Scientist: What surface does this 66-residue minibinder cover? The target is a pyridoxamine 5'-phosphate oxidase N-terminal domain-containing protein from Candidatus Nomurabacteria.

Target sequence: MFMDNKLLKEIITFLKGDKQKLCTVNTVTEDCKPESAFVYYTFDENLNIYFITRAGSRKYQNGLKNPNISFVTFTENPPKTLQLEGTLSVVTDPKAQRELFPELVTLATERNLVPPISQMDTSEVMFMKITPTWVRFGNFELGRNGDMFQEIKIKG

Starting binder: MKKDSKFIKKVRRKIRKVLKDEDLTAQEGIEKVFKILEKALKESKGNPRDYKTVRDMLARLNFLVS

Modelled complex:
């Protein structure tokens, strides 16, 4: 259960301003090796991160065996970044999926961004959630003399 | 800065209707969007700009679910 604070609002503002909605997610293999992938994402007011992937993907398969995951995104202008660690789970509730899918699909169909790399996979589409346990927000506009980084530890 | 052609506007309108259709599951909706774009890709063969726009939408949709 998260409470409102000024840093949380600043992070939400940053995520809303990130028009690309592109991030890396980083999973761990069964033998403890890191794996990174780009995904489109969306988020909610508690900083849960949502993305879609195929059941045949390494992201999904790794997460089934080890739910520890990290996320990073950034913007260049303004120069800001969000780093996040958390726990990966599947969104199984059809109502929740219905609420998520229009925003995520719109990232693909309403924009003219550089085409991403496609993968061939016909397995079931899985809706994924990252519940944050730790976040670090960077604002490089502040320079060396300001507090460029701020952290939140989240009970979990 | 170029605005969408009538053809692309129609494609986007079809997709928006799928996104709003409350009788569809998310899985059904995603599949319908794929079908709309695949059909539009074939129909756009005679117009290089429309073809590229639809191809790029389809590529981004494939990425979204990858």
């Amino acid at each position: 259960m998260f409470m409102d604070n000024k840093l949380l609002k600043e992070i939400i503002t940053f995520l809303k301003g990130d028009k690309q909605k592109l991030c890396t997610v980083n999973t761990v293999t069964e033998d403890c090796k890191p794996e990174s992938a780009f995904v489109y994402y969306t988020f909610d007011e508690n900083l849960n991160i949502y993305f879609i992937t195929r059941a045949g993907s390494r992201k999904y398969q790794n997460g089934l065996k080890n739910p520890n995951i990290s996320f990073v995104t950034f913007t260049e202008n303004p120069p800001k970044t969000l780093q996040l660690e958390g726990t990966l789970s599947v969104v199984t509730d059809p109502k929740a999926q219905r609420e998520l899918f229009p925003e995520l699909v719109t990232l693909a169909t309403e924009r003219n961004l550089v085409p991403p790399i496609s993968q061939m996979d016909t397995s079931e589409v899985m809706f994924m959630k990252i519940t944050p346990t730790w976040v670090r927000f960077g604002n490089f506009e502040l320079g060396r003399n300001g507090d460029m980084f701020q952290e939140i530890k989240i009970k979990g | 800065m170029k605005k969408d052609s009538k053809f692309i506007k129609k494609v986007r309108r079809k997709i928006r209707k799928v996104l709003k259709d409350e009788d569809l599951t998310a899985q059904e909706g995603i599949e319908k969007v794929f079908k709309i774009l695949e059909k539009a890709l074939k129909e756009s063969k005679g117009n290089p700009r429309d073809y590229k726009t639809v191809r790029d939408m389809l590529a981004r949709l494939n990425f979204l679910v990858s």

Colleague: It covers the target's helical stretch from Gln97 to Glu110, the following loop through Pro116, and neighboring strands bearing Tyr40, Ile52 and Val125. All three binder helices take part. The structures are computed, and each binding change comes from a model's assessment of the interface, with nothing measured.

Scientist: What happens with asparagine in place of the binder's Asp21, glycine in place of Ala26 and asparagine in place of Gln27?

Colleague: Predicted affinity decreases sharply. Positions 21 and 27 keep their hydrogen bonds to the target's Arg98 and Val125, but Gly26, in helix 2, largely loses alanine's contact with the target's Gln97, Phe101 and Phe127. The missing methyl group is a plausible cause, though the mutations aren't separated.

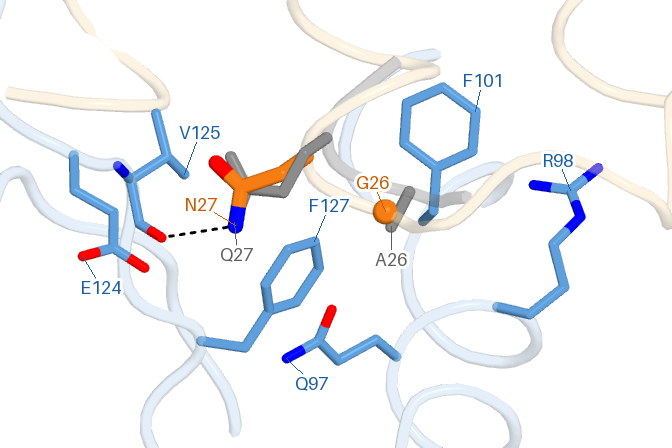
Glycine in place of Ala26 and asparagine in place of Gln27 near the target's Phe101, Val125 and Phe127, with old side chains gray, new ones orange and target residues blue. These views use one predicted model apiece and draw its polar contacts as dashes; the text counts only contacts that most of the models share.

Scientist: And leucine in place of both Gln27 and Ile30, with arginine in place of Glu38, all in helix 2?

Colleague: This variant is predicted to bind more tightly and becomes the incumbent. Leu27 trades a hydrogen bond for nonpolar contact with the target's Val125. Leu30 keeps the target's Phe101 and exchanges Phe127 for Val125, while position 38 has no lasting contact either way. Covering a hydrophobic patch may help, but the credit belongs to the set.

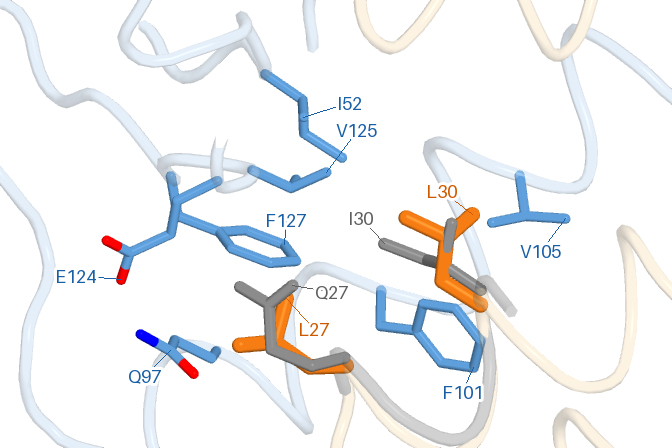
Leucine in place of Gln27 and Ile30, with the target's Phe101, Val125 and Phe127.

Scientist: What about tyrosine in place of Arg60, in helix 3?

Colleague: The calculation strongly disfavors it. Arginine hydrogen-bonds to the target backbone at Ala108, Arg111 and Leu113. Tyrosine bonds to Leu113 and Val114 and spreads across the loop, but the binder's Ile15 and Leu61 lose contacts with the target helix. The rigid ring may fit only by displacing its neighbors.

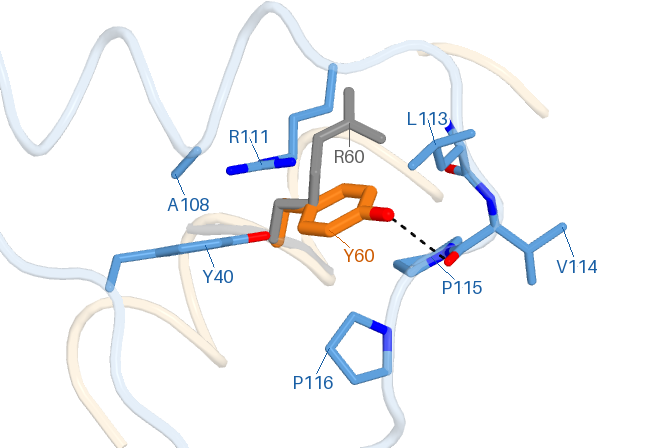
Tyrosine in place of Arg60, beside the target's Tyr40, Ala108, Leu113 and Val114.

Scientist: And asparagine in place of Arg60?

Colleague: Predicted affinity increases, so Asn60 is carried forward. It gives up arginine's hydrogen bonds to the target's Ala108 and Arg111, keeps the one to Leu113 and adds one to Tyr40. The binder's Met57 and Leu64 also gain contacts with the target helix. A compact amide seems to satisfy polar partners while letting the surfaces settle together.

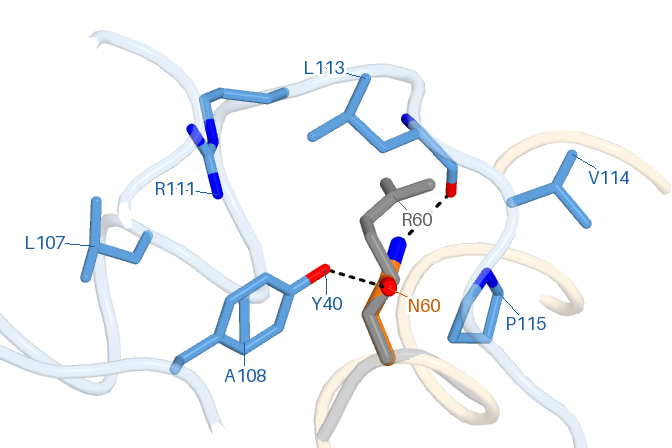
Asparagine in place of Arg60, with the target's Tyr40, Ala108 and Leu113.

Scientist: How does histidine in place of Tyr51 fare?

Colleague: It is predicted to be neutral, and the incumbent stays. Neither side chain at this helix 3 position maintains contact with the target, which probably explains the indifference.

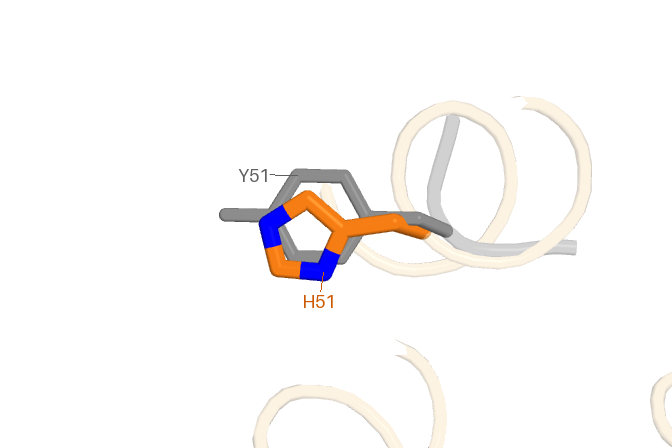
Histidine in place of Tyr51, with no target residue near enough to draw.

Scientist: Suppose we have tryptophan in place of Arg12, in helix 1, and histidine in place of Asn60?

Colleague: Predicted affinity is lower. His60 preserves asparagine's hydrogen bonds. Trp12 rests against the target's Thr109 and Glu110, but lacks arginine's bond to the Thr109 backbone, and the salt bridge from the binder's Arg16 to Glu110 disappears. Disturbing that polar edge could be the cost, although histidine's bulk may also matter.

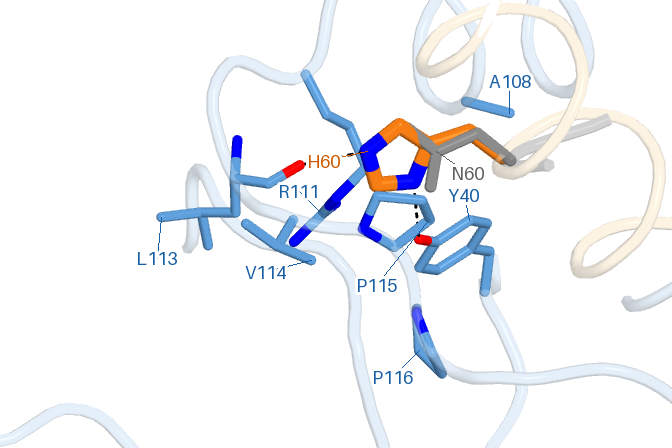
Histidine in place of Asn60, near the target's Tyr40, Arg111 and Leu113.

Scientist: What does histidine in place of Leu19 do, also in helix 1?

Colleague: The variant is predicted to bind more weakly. Histidine still meets the target's Phe101, Pro102 and Val105, and its backbone gains a hydrogen bond to Arg98. Those first three partners are nonpolar, so leucine presumably suits them better than a polar ring does.

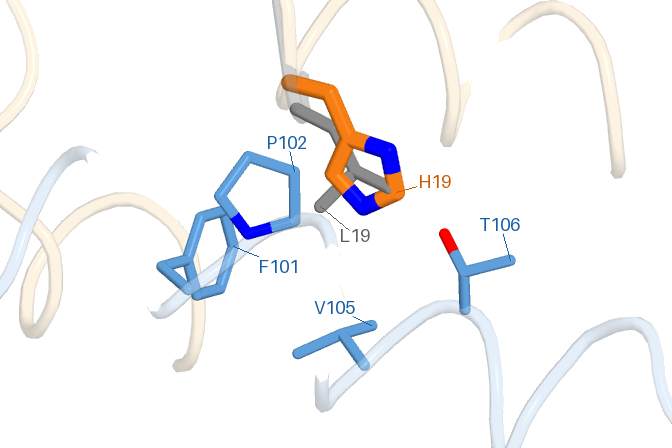
Histidine in place of Leu19, against the target's Phe101, Pro102 and Val105.

Scientist: And isoleucine in place of Met57 with glycine in place of Ala59, in helix 3?

Colleague: The pair is favored by the calculation and joins the incumbent. Isoleucine lies against the target's Thr109, as methionine does. Gly59 retains little of alanine's contact with the target's Pro115, which the binder's Asp56 now reaches. A less flexible side chain or extra room by the loop might help, but the contacts don't settle it.

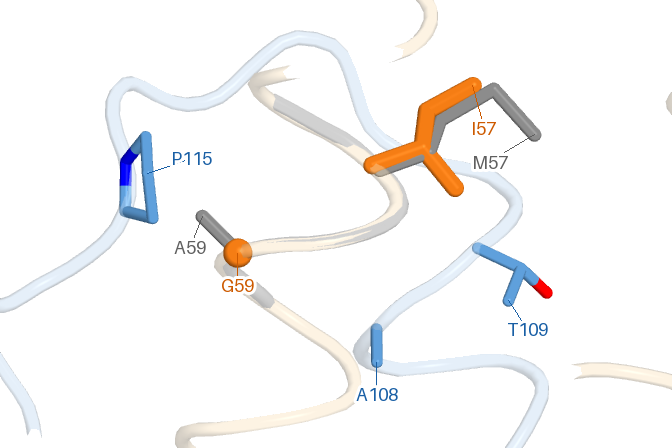
Isoleucine in place of Met57 and glycine in place of Ala59, near the target's Thr109 and Pro115.

Scientist: What about glycine in place of Asn60?

Colleague: That is predicted to be deleterious. The hydrogen bonds to the target's Tyr40 and Leu113 vanish, and glycine only grazes Ala108 and Pro115. Smallness alone apparently isn't enough here, since the site has polar groups to satisfy.

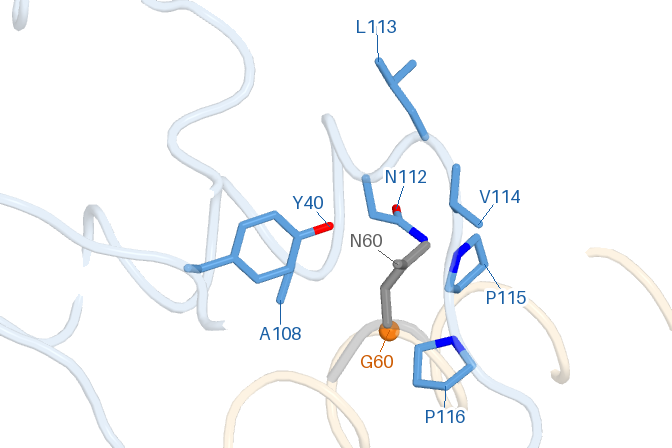
Glycine in place of Asn60, with the target's Tyr40, Leu113 and Pro115.

Scientist: And glutamate in place of Ile57?

Colleague: Predicted affinity decreases. Glutamate keeps the contact with the target's Thr109 and even adds a hydrogen bond to the Glu110 backbone. Removing water from a carboxylate and setting it near another acidic residue may cost more than that bond returns.

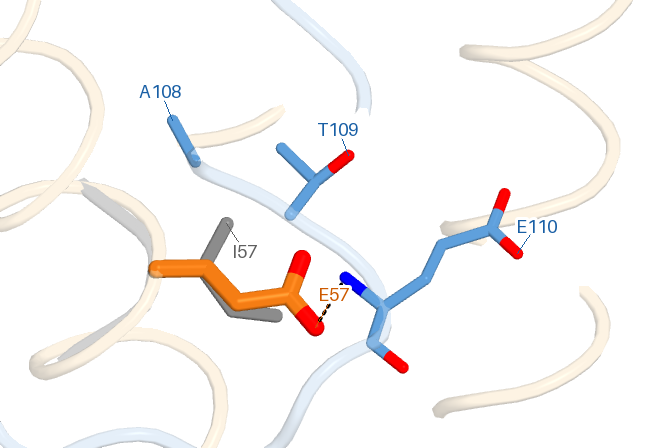
Glutamate in place of Ile57, beside the target's Thr109 and Glu110.

Scientist: How about glycine in place of Ala26, alanine in place of Gly59 and arginine in place of Asn60?

Colleague: It is predicted to bind much more weakly. Ala59 regains the target's Pro115, Arg60 recovers its bonds to the target backbone at the expense of Tyr40, and Gly26 again makes only faint contact with Phe101 and Phe127. Both variants containing Gly26 fare poorly, which casts suspicion on it, but here two reversions confound the comparison.

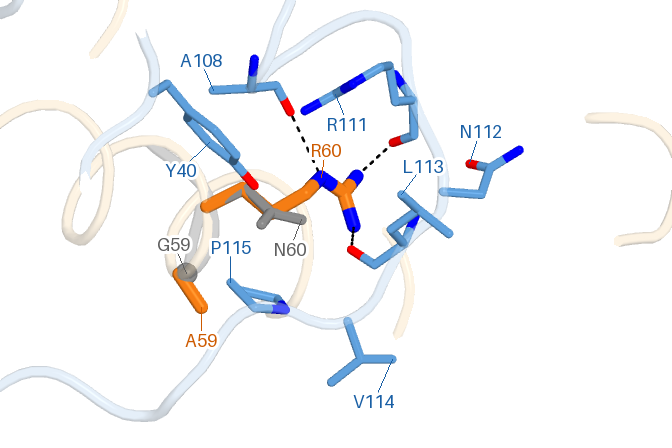
Arginine in place of Asn60 and alanine in place of Gly59, near the target's Tyr40, Leu113 and Pro115.

Scientist: What of arginine in place of Phe63, in helix 3, with aspartate in place of the terminal Ser66?

Colleague: Predicted affinity is far lower. Phenylalanine occupies a target pocket formed by Leu22, Phe38, Val39, Tyr40, Pro116 and Ser118. Of these, arginine keeps only Tyr40, turning toward Val114 and Ile117. Asp66 preserves the backbone hydrogen bonds to the target's Thr53 and Lys59, so the vacated, mostly nonpolar pocket is the likelier explanation.

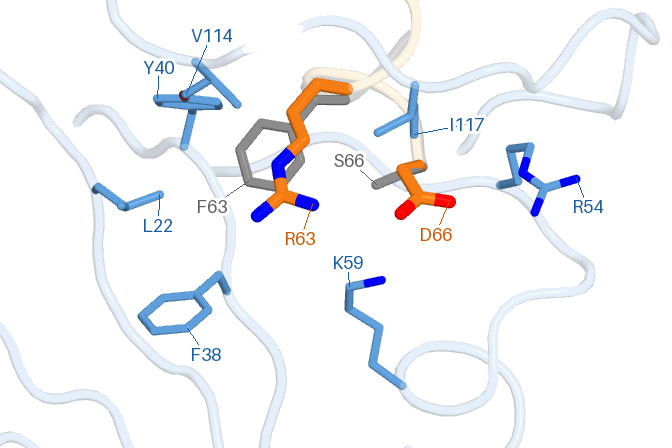
Arginine in place of Phe63 and aspartate in place of Ser66, with the target's Phe38, Tyr40 and Lys59.

Scientist: And glutamate in place of Leu19, tryptophan in place of Gly29 and tryptophan in place of Phe63?

Colleague: The combination is predicted to be strongly deleterious. Glu19 abandons leucine's nonpolar partners and hydrogen-bonds to the target's Thr106. Trp29 reaches the target's Pro102 and Val105, while the binder's Ala26 and Leu30 lose Phe101. Trp63 stays in the pocket but misses Val39 and Ser118. Both hydrophobic regions are disturbed, so no single mutation can be blamed.

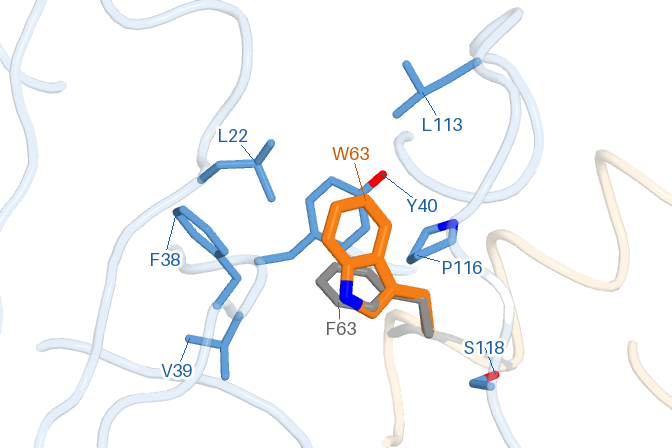
Tryptophan in place of Phe63, among the target's Leu22, Phe38, Tyr40 and Pro116.

Scientist: What does serine in place of Phe63 do by itself?

Colleague: Predicted affinity decreases steeply. Serine merely brushes the target's Tyr40 and Ile117, leaving the pocket unfilled. With no accompanying mutation, this is the clearest evidence that the phenyl ring anchors the modelled interface.

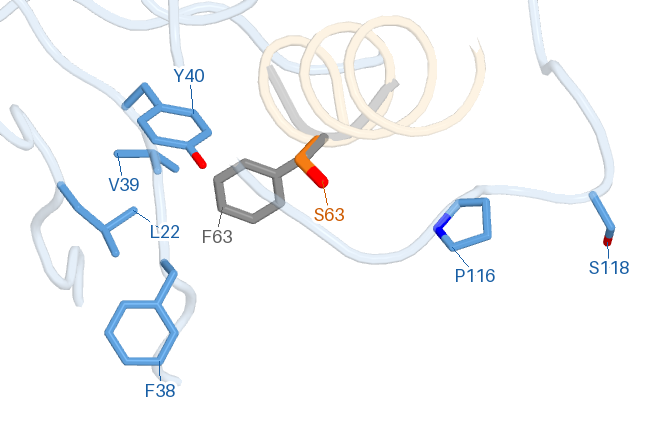
Serine in place of Phe63, at the target's Leu22, Phe38 and Tyr40.

Scientist: And glycine in place of Arg16 with glutamate in place of Phe63?

Colleague: This variant is heavily disfavored by the calculation. Gly16 forfeits the salt bridge to the target's Glu110, and Glu63 hardly reaches even Tyr40. A carboxylate is probably a poor substitute for the ring, though both losses may contribute.

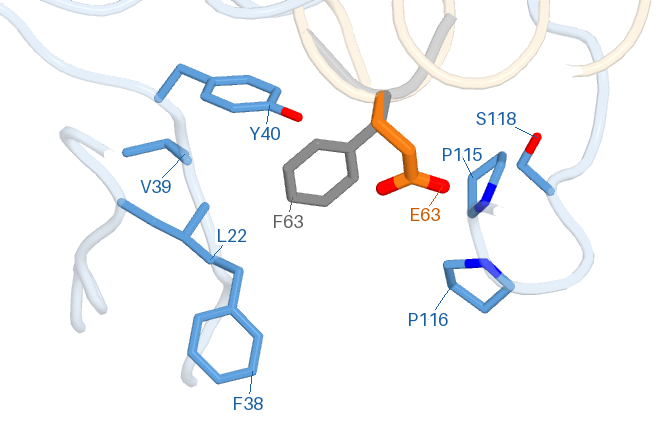
Glutamate in place of Phe63, near the target's Phe38, Tyr40 and Pro116.

Scientist: What about glutamine in place of Glu22, in the loop after helix 1?

Colleague: Predicted affinity is essentially unchanged, so the incumbent keeps Glu22. Glutamate is only marginally in contact with the target's Arg98, whereas glutamine hydrogen-bonds to it through both backbone and side chain. Such bonds may gain little where water competes for them.

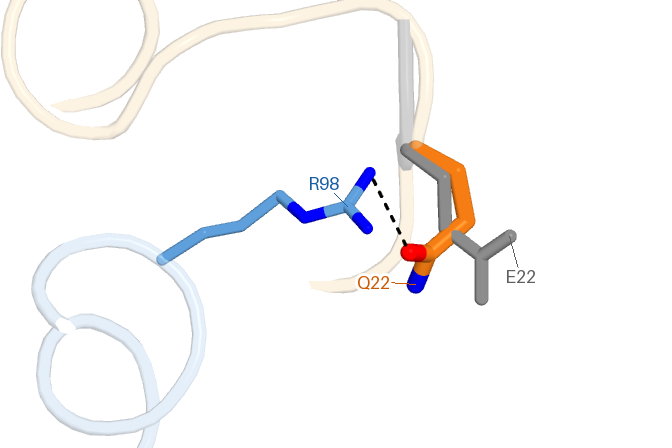
Glutamine in place of Glu22, next to the target's Arg98.

Scientist: And arginine in place of Asp4 with glycine in place of Arg16?

Colleague: The pair is predicted to bind more weakly. Position 4, near the binder's N-terminus, goes from skimming the target's Asn112 to no lasting contact. Gly16 again removes the Glu110 salt bridge and may loosen helix 1, making it the likelier contributor, though it isn't isolated.

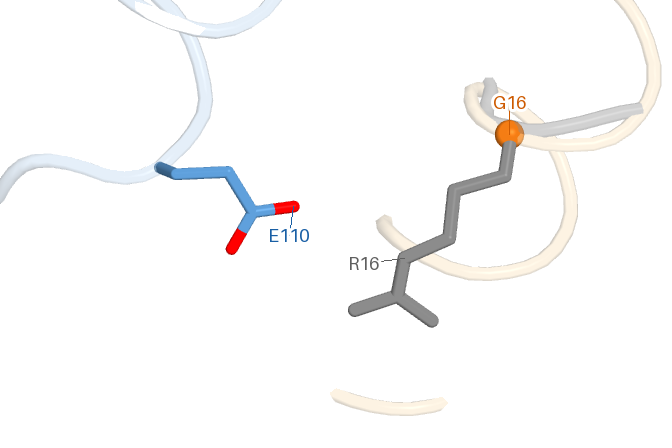
Glycine in place of Arg16, opposite the target's Glu110.

Scientist: How does phenylalanine in place of Asp56 fare with isoleucine in place of Phe63?

Colleague: Predicted affinity is much lower. Position 56 shifts from the target's Pro115 to Pro116, and Ile63 meets Tyr40 and Ile117 without reaching Leu22 or Phe38. The binder's Asn60 also loses its bond to Leu113. Hydrophobicity without the ring's shape seems insufficient, although Phe56 may share responsibility.

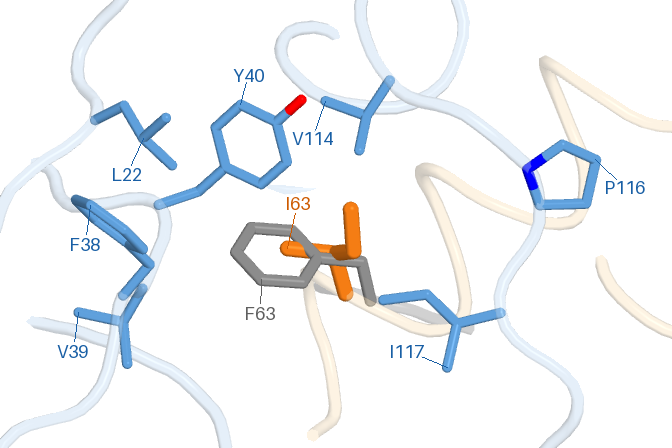
Isoleucine in place of Phe63, with the target's Phe38, Tyr40 and Ile117.

Scientist: Which design comes out best overall?

Colleague: The incumbent carrying Leu27, Leu30, Arg38, Ile57, Gly59 and Asn60. It is predicted to bind much more tightly than the starting design, and its interface is modelled with confidence.

Final binder: MKKDSKFIKKVRRKIRKVLKDEDLTALEGLEKVFKILRKALKESKGNPRDYKTVRDILGNLNFLVS

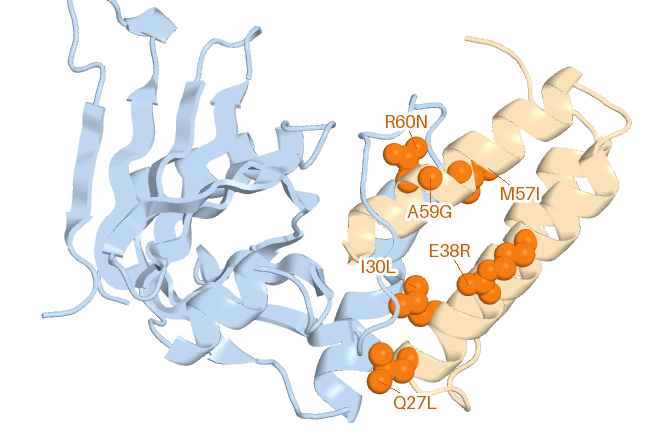
The final complex, with the target pale blue, the binder pale orange and side chains that differ from the start as orange spheres.

Scientist: So what does this target want from a binder?

Colleague: The predictions favor phenylalanine at binder position 63, filling the pocket around the target's Phe38 and Tyr40, and a compact amide at 60, bridging Tyr40 and the Leu113 backbone. They favor nonpolar side chains at 19, 26, 27 and 30 over the target's Phe101 and Val125 region, and at 57 against Thr109, although only 19 and 57 are varied alone. Arginines at 12 and 16 appear to suit the polar edge at Thr109 and Glu110. The binder's Leu64, Val65 and Ser66 backbone also engage the target, but their importance is untested.

The calculations argue against replacing Phe63, putting tyrosine or glycine at 60, histidine at 19 or glutamate at 57, and, less directly, glycine at 16 or 26. Added contacts or hydrogen bonds don't reliably raise predicted affinity unless the side chain's size and polarity also match the site.